Student: The target is a bacterial DUF3224 family protein: MQASGTFDITLTPQQDAQPWGRQRLEKVFHGPLDGVSQGEMLAVRTATKGSAGYVALEQVTATLDGRKGMFFLQHSGLMDKGTPTLTVNVVPDSGTGELQGLKGTMTINMEGGKHAYTFSYSLP

The starting binder is a nanobody: EVQLVESGGGLVQTGDSLRLSCAASGSDIGSYITAWFRQAPGKQRELVARVDHEGITRYADFAKVRFTISRDTAKQTVYLQMSSLRPEDTAVYYCAVLKYYLWYWGQGTQVTVSS

Structure prediction before any mutation:
Amino acid sequence: MQASGTFDITLTPQQDAQPWGRQRLEKVFHGPLDGVSQGEMLAVRTATKGSAGYVALEQVTATLDGRKGMFFLQHSGLMDKGTPTLTVNVVPDSGTGELQGLKGTMTINMEGGKHAYTFSYSLP
Amino acid sequence: EVQLVESGGGLVQTGDSLRLSCAASGSDIGSYITAWFRQAPGKQRELVARVDHEGITRYADFAKVRFTISRDTAKQTVYLQMSSLRPEDTAVYYCAVLKYYLWYWGQGTQVTVSS
Repeated sequence: MQASGTFDITLTPQQDAQPWGRQRLEKVFHGPLDGVSQGEMLAVRTATKGSAGYVALEQVTATLDGRKGMFFLQHSGLMDKGTPTLTVNVVPDSGTGELQGLKGTMTINMEGGKHAYTFSYSLP
Repeated sequence: EVQLVESGGGLVQTGDSLRLSCAASGSDIGSYITAWFRQAPGKQRELVARVDHEGITRYADFAKVRFTISRDTAKQTVYLQMSSLRPEDTAVYYCAVLKYYLWYWGQGTQVTVSS
């Protein structure tokens, strides 16, 4: 199954004494995935322009193609001198309600200010 | 690399208006979310207002009536028009650009509102 749409995002920096950045993540998803999410992101920039890394976890509360529930997404992202590599996966067995047994991966396009997702998923 | 320089802060009185400016270089701000944040002493940095690549604006509740974000993509400048200022608006105001889940920040400009 594939679901594609857009999202709004808010990233709120948190004040920390650590050498990495921490941000609160909030999204509003539009389209076949229709709902909201909250989560946390950790990131580090390096001295090399365009090189950075981040990880995130976010809890999604949504309707997916008419089925309601919650699930978690785990992000792993790298930027290598401006070239991004990103994975976003459903945390195994994190789906609840009508989303029990949800598996999937998400791609995210944020180039040129776009905020688009494509969610490739399966249910039992 | 994106660089951001804020200006226009200062000491003002309750009820005054103030316009903040943010000069951007190293990226086309029209292509990304640009925003103003503020941070008061002892508090976390909080969103004031933002504008996305389509020109859609969003405001924090405290800013909806009194503040206006705008931009001039030809000049690569982002503005925050603040009116009816109150002592609780006292903070360092930061310009920011969101690229690939990473905020790029200016150095900030101090706004102090006295009674």

Where do they meet?

Tutor: Numbering each chain sequentially, without an antibody scheme, the nanobody covers target strands carrying I9, L11, M41, R45 and Y54, and the loop from M110 to H115. Its CDR3 loop sets Y101 among largely hydrophobic side chains, while CDR1 and CDR2 reach toward the target's G113. Every structure and outcome here is computed, and nothing is measured.

Student: Taking that design as the baseline, would the L98F variant bind better or worse?

Tutor: Far worse, by prediction. The binder's L98 rests against the target's L11, and with phenylalanine no reliable binding pose emerges. The ring may be too bulky for that space.

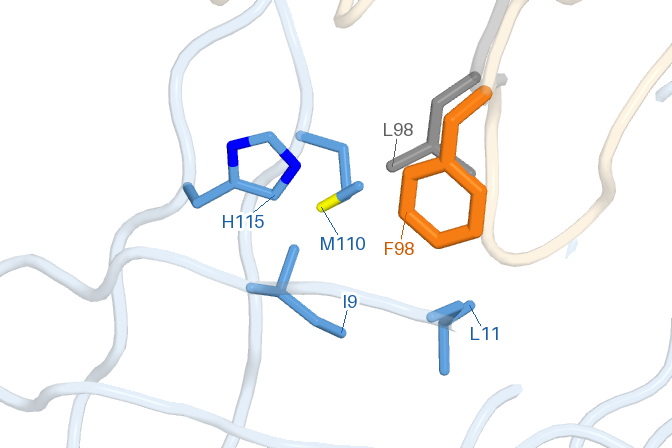
L98F near target I9, L11, M110 and H115, with the old side chain gray, the new one orange and target residues blue. Throughout, dashed lines are the polar contacts of just the one model drawn; the description keeps to bonds found in a majority of the models.

Student: What would you expect I33P to do to binding?

Tutor: Probably weaken it. I33, in CDR1, lies against the target's H115, and the variant cannot be placed with confidence. Proline removes a backbone NH and restricts the chain, which may distort this loop.

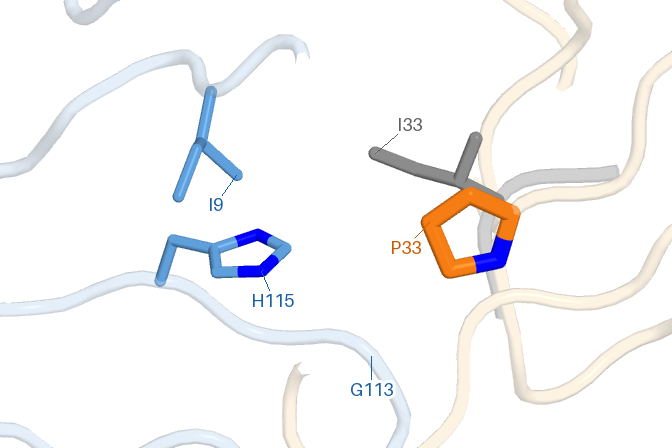
I33P beside target I9, G113 and H115.

Student: With S31G and L98F together, is binding increased, decreased or unchanged?

Tutor: Greatly decreased, in the prediction. The binder's S31 touches target G112 and shares a backbone hydrogen bond with G113, but the variant's pose is uncertain. L98F already does badly alone, so glycine's part is unknown.

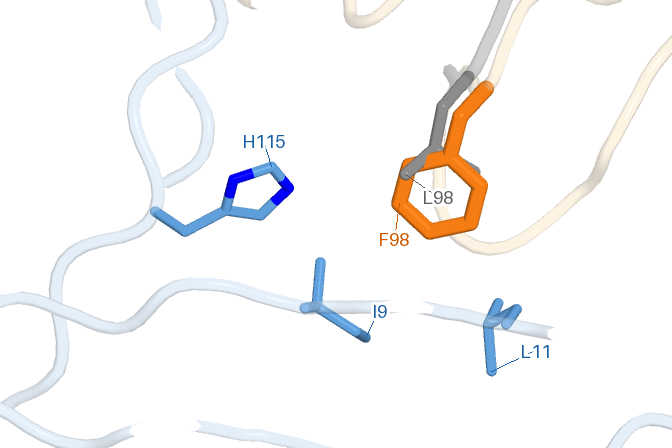
L98F with target I9, L11 and H115.

Student: Is L98Y a favourable substitution?

Tutor: No, it is predicted to be very unfavourable. Leucine's contact with target L11 again gives way to an unsettled pose. Both rings fare badly, which suggests trouble with size or shape.

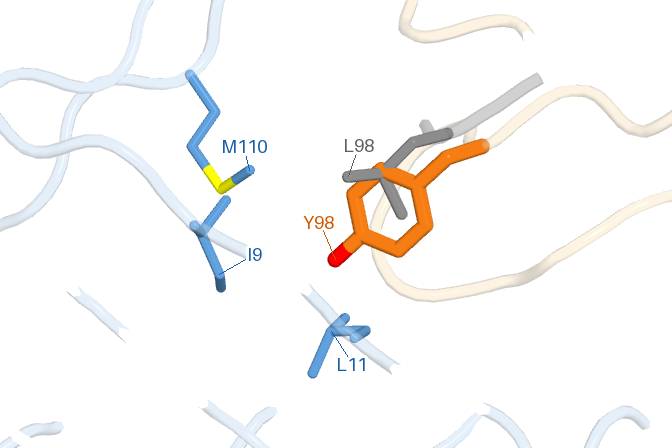
L98Y near target I9, L11 and M110.

Student: Do R50K, D52N and Y101F leave binding unchanged?

Tutor: No, predicted binding goes up, and this becomes the baseline. K50 keeps arginine's hydrogen bond to the target's I9 backbone, and binder position 52 has no stable contact before or after. Losing the hydroxyl at 101 removes a hydrogen bond to target K27, but F101 keeps the backbone bond to Q23 and lies against M41, A52, G53 and Y54. A plain ring may suit that largely nonpolar surface, though the trial isolates no substitution.

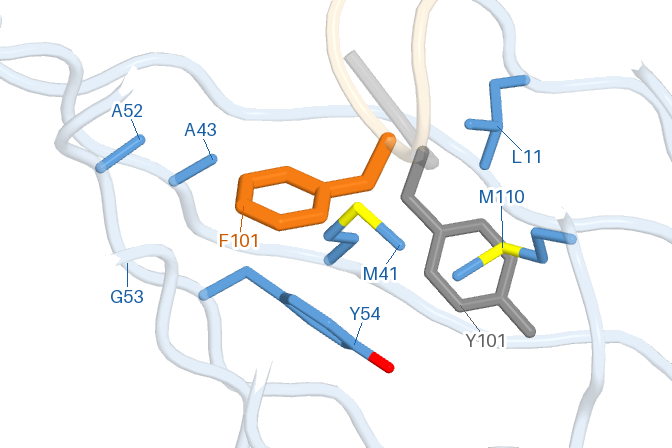
Y101F among target L11, M41, A52, G53 and Y54.

Student: Do I33V and L102R make it a weaker binder?

Tutor: Yes, it is modelled as much weaker, with no dependable pose. In the baseline, I33 meets target H115 and L102 meets target R45. Arginine beside arginine could repel, but the shorter valine may also matter.

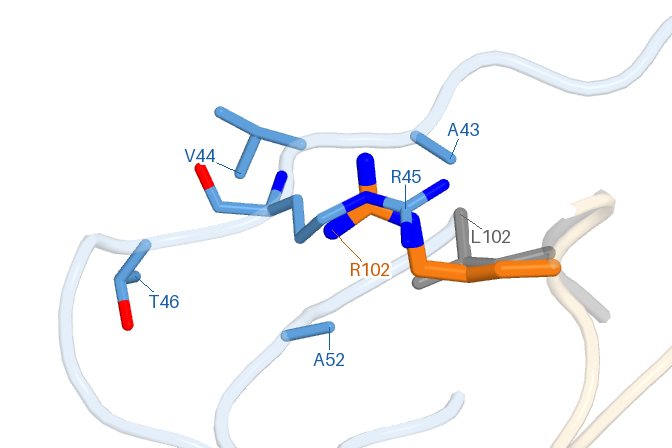
L102R laid onto the earlier design's pose, near target A43, R45 and A52.

Student: Would Y100F, F101P and L102I together bind better or worse than the baseline?

Tutor: Worse, by prediction, and the pose is unresolved. The original three side chains cover target M79, M41, Y54 and R45. Proline removes both the ring and the backbone NH at 101, a plausible cost that cannot be separated from the neighbouring substitutions.

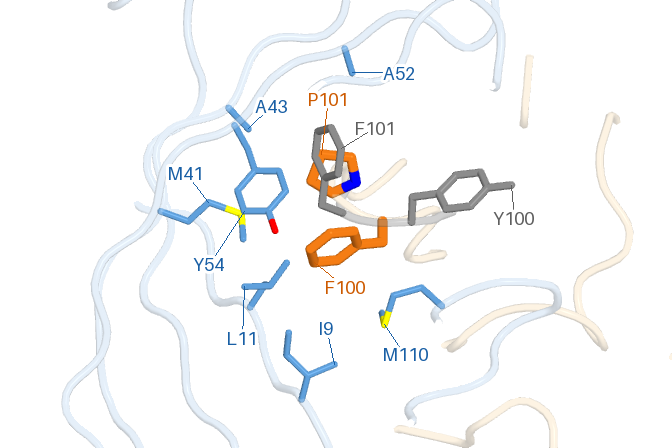
F101P and Y100F near target L11, M41, Y54 and M110.

Student: What would you expect from I33F with F101W?

Tutor: Probably little change, so the baseline stays. F33 keeps the contact with target H115 and adds I9. W101 covers the same target residues as phenylalanine but loses the backbone bond to Q23. Gains and losses may cancel.

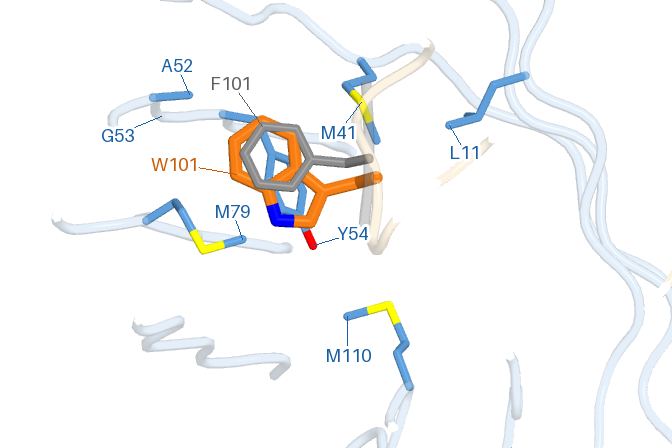
F101W with target M41, A52, G53 and Y54.

Student: How would you classify the effect of L98E on binding?

Tutor: Decreased, in the prediction. E98 still touches target L11 and adds a hydrogen bond to H115, so the contacts do not explain the decline. One possibility is the cost of partly burying a charge in these surroundings.

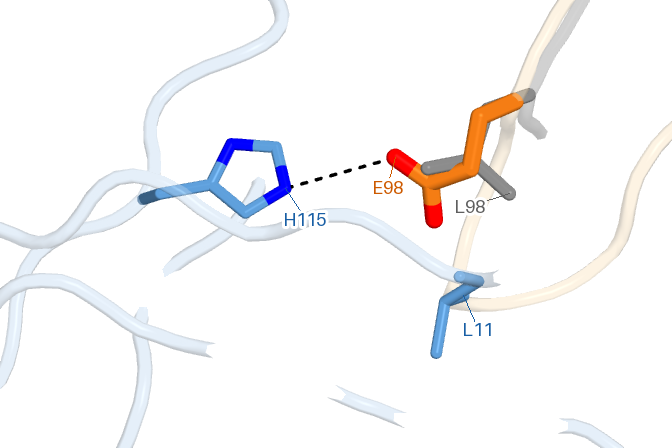
L98E beside target L11 and H115.

Student: Are I33Q and Y104D favourable together?

Tutor: Yes, predicted binding improves, and both enter the baseline. Y104 lies against the target's R45, whereas D104 forms a salt bridge with it. Q33 only grazes target I9 and H115, where isoleucine sits against H115. The charge pair is an appealing explanation, but neither substitution is tried alone.

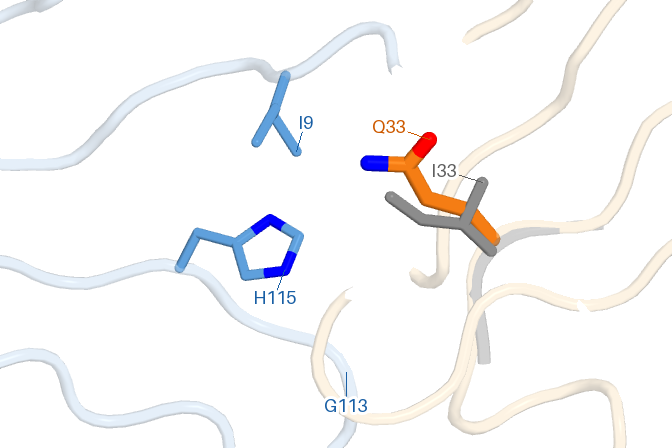
I33Q near target I9, G113 and H115.

Student: Do Y100F, F101Y and L102R leave binding unchanged?

Tutor: No, computed binding drops sharply. In this baseline F101 fills a target pocket that includes F7, I9, L11, M41, Y54, I108 and M110, while Y101's ring meets just A52 and Y54. Binder residue 100 leaves target M79 and M110 for R45 and G50. R102 leaves target R45 and pairs with D16, and the binder's W103 loses its backbone bond to R45. A new salt bridge apparently cannot repay this rearrangement.

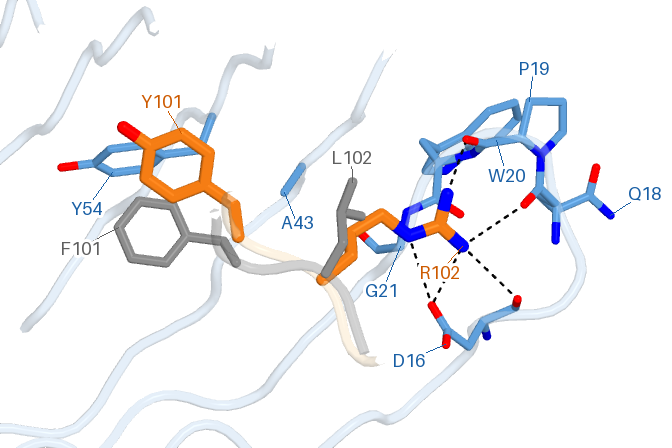
F101Y and L102R near target D16, P19, W20 and Y54, with the old binder laid onto the new pose.

Student: Does L98E, made on the present baseline, give a weaker binder?

Tutor: No, a much stronger one by prediction, and it becomes the baseline. E98 trades leucine's contact with target L11 for a hydrogen bond to H115. The binder's K50 gains a salt bridge to target D8, and its Y32 settles against G112 and G113, although its S31 loses the backbone bond to G113.

The same substitution hurts before I33Q and Y104D are present, so its effect depends on the background. Perhaps glutamine at 33, also near target H115, gives the carboxylate a more polar neighbour.

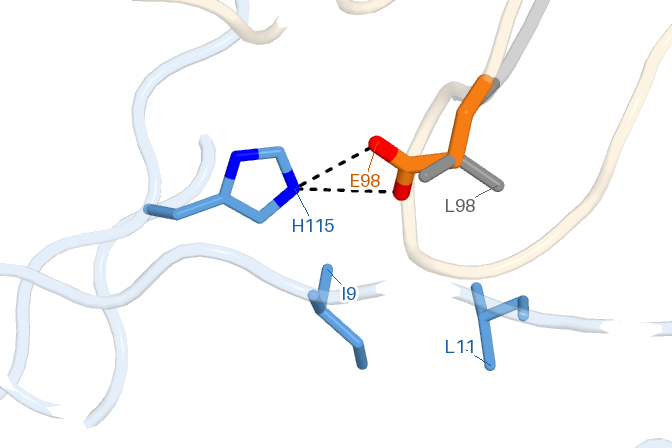
L98E with target I9, L11 and H115.

Student: Would a variant with Y32F, Y100F and F101I bind better or worse?

Tutor: Far worse, as modelled. F32 only brushes target G113, and F100 keeps target M79 but loses M110. I101 retains the backbone bond to target Q23 but no longer reaches F7, I9, L11 or I108. An underfilled pocket may be part of the cost.

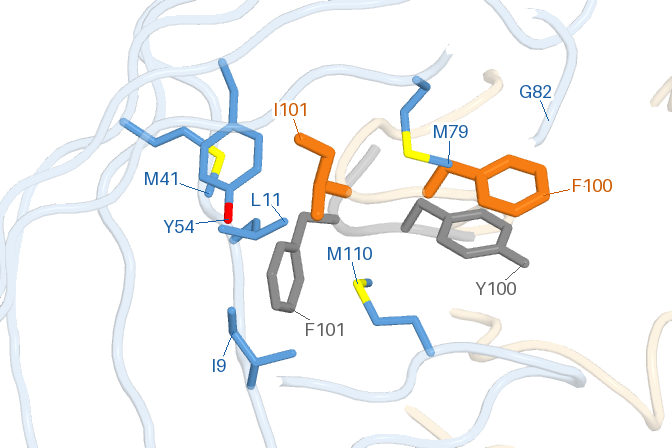
F101I and Y100F among target I9, L11, M41, Y54, M79 and M110.

Student: What should K50M do to binding strength?

Tutor: Probably weaken it greatly. Methionine still touches target T10 but cannot form lysine's salt bridge with D8, and the binder's N52 loses its hydrogen bond to D8 too. This lone substitution suggests that the positive charge matters.

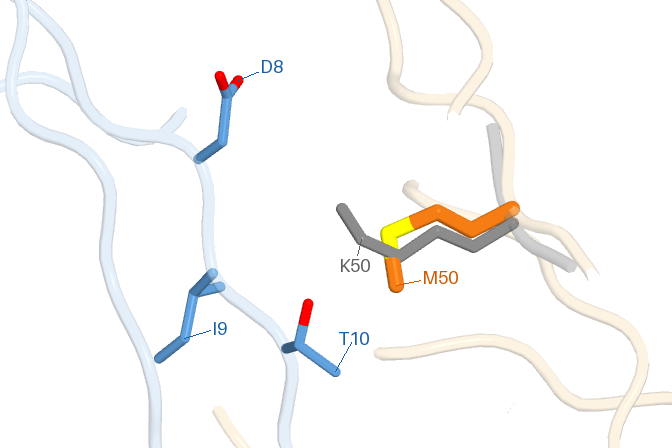
K50M beside target D8, I9 and T10.

Student: With S31D, E98D and Y100F, is binding increased, decreased or unchanged?

Tutor: Sharply decreased, by prediction. D31 restores a backbone bond to target G113, and F100 keeps tyrosine's contacts. However, D98 lacks the bond to target H115, and K50's bridge to target D8 disappears. Aspartate may be too short, though the other substitutions could contribute.

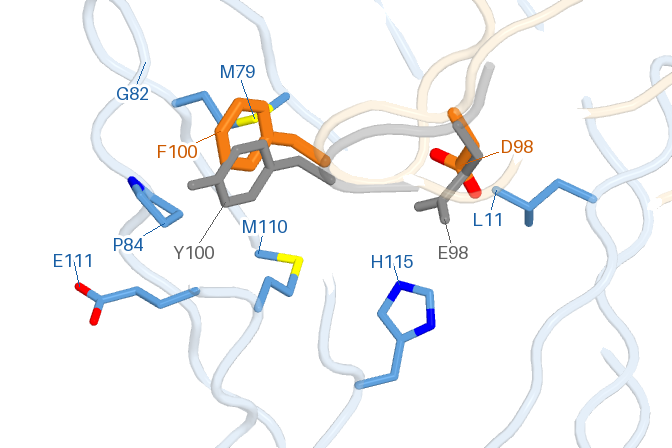
Y100F and E98D near target L11, M79, M110 and H115.

Student: Is the combination of E98L, F101Y and D104Y favourable?

Tutor: No, these reversions are predicted to be strongly unfavourable. L98 returns to target L11 without the H115 bond, Y104 scarcely reaches target R45, and Y101 loses target F7 and I108. K50's bridge to target D8 also goes, so the cost may be shared.

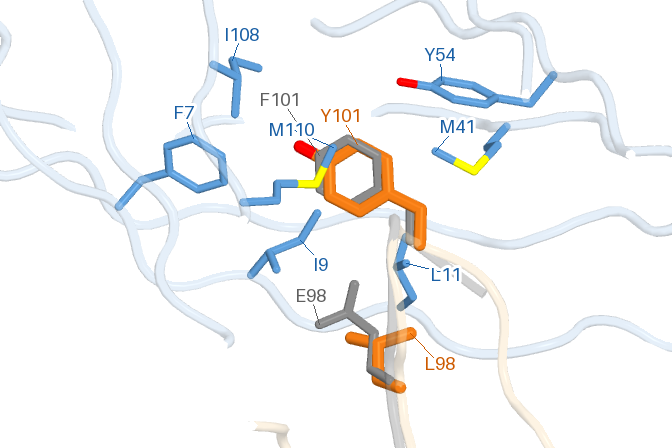
F101Y and E98L among target F7, L11, M41, Y54 and I108.

Student: Do Y32F and E98Y leave binding unchanged?

Tutor: No, modelled binding falls steeply, and the pose shifts. F32 loses hold of target G112 and G113, while Y98 meets target L11 instead of bonding to H115. The binder's Q33 and K50 lose their bonds to I9 and D8. This fits the earlier difficulty with rings at 98, without clearing Y32F.

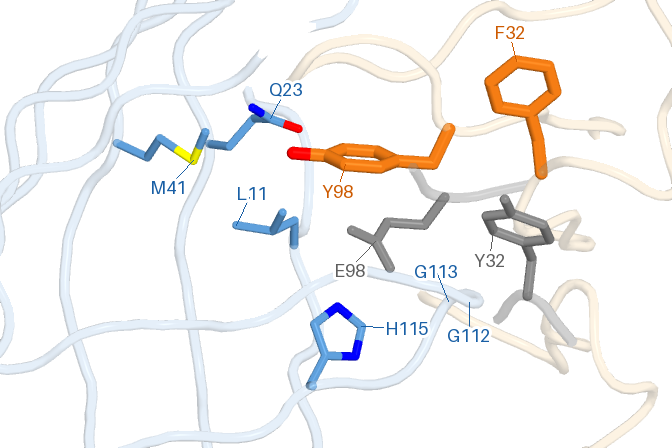
E98Y and Y32F near target L11, G112, G113 and H115.

Student: Does S31H make it a weaker binder?

Tutor: No, predicted binding is about the same, and the baseline stays. Serine and histidine both merely skim target G112 and G113, so this side chain seems to contribute little.

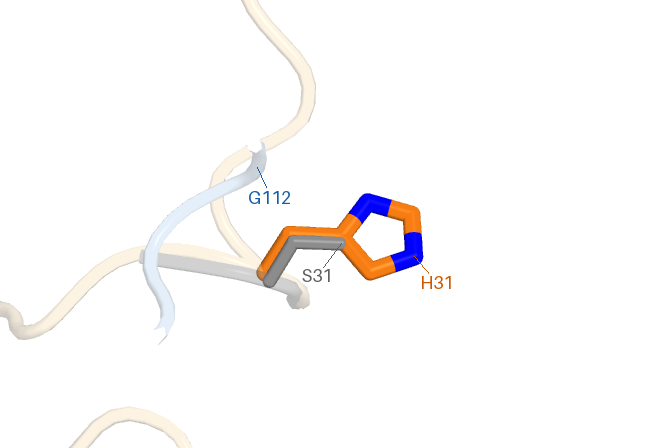
S31H beside target G112.

Student: Which design is best overall?

Tutor: The one carrying I33Q, R50K, D52N, L98E, Y101F and Y104D, predicted to bind far better than the start, with a confidently modelled interface: EVQLVESGGGLVQTGDSLRLSCAASGSDIGSYQTAWFRQAPGKQRELVAKVNHEGITRYADFAKVRFTISRDTAKQTVYLQMSSLRPEDTAVYYCAVEKYFLWDWGQGTQVTVSS

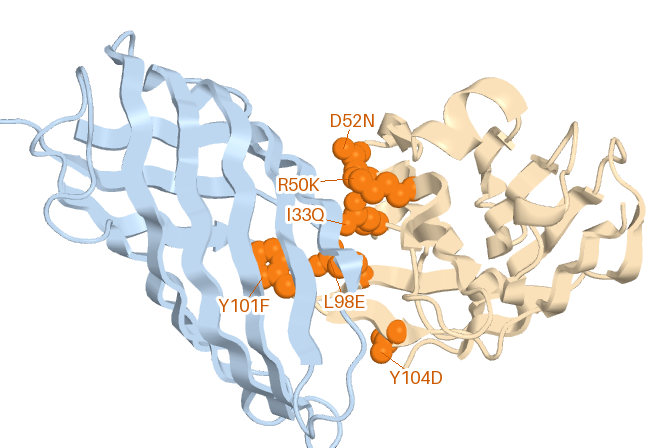
The final complex, with the target pale blue, the binder pale orange and side chains that differ from the start as orange spheres.

Student: What does this target want from a binder?

Tutor: The predictions favour a hydrophobic centre with matched polar groups around it. Phenylalanine at binder position 101 fills the target pocket around I9, L11, M41 and Y54, and tryptophan is tolerated alongside I33F. Nearby, the binder's Y100 covers M79 and M110, its L102 rests on R45, and its W103 hydrogen-bonds to the L11 backbone.

Around that centre, they favour lysine at 50 facing target D8, supported by the binder's N52 and R58, and aspartate at 104 facing target R45. Glutamate at 98 reaches target H115, but is favoured only in the background carrying Q33 and D104.

They disfavour aromatic rings at 98, proline at 33 and uncharged methionine at 50. Aspartate at 98, proline or isoleucine at 101, and arginine at 102 also look risky, although that evidence comes only from combined substitutions.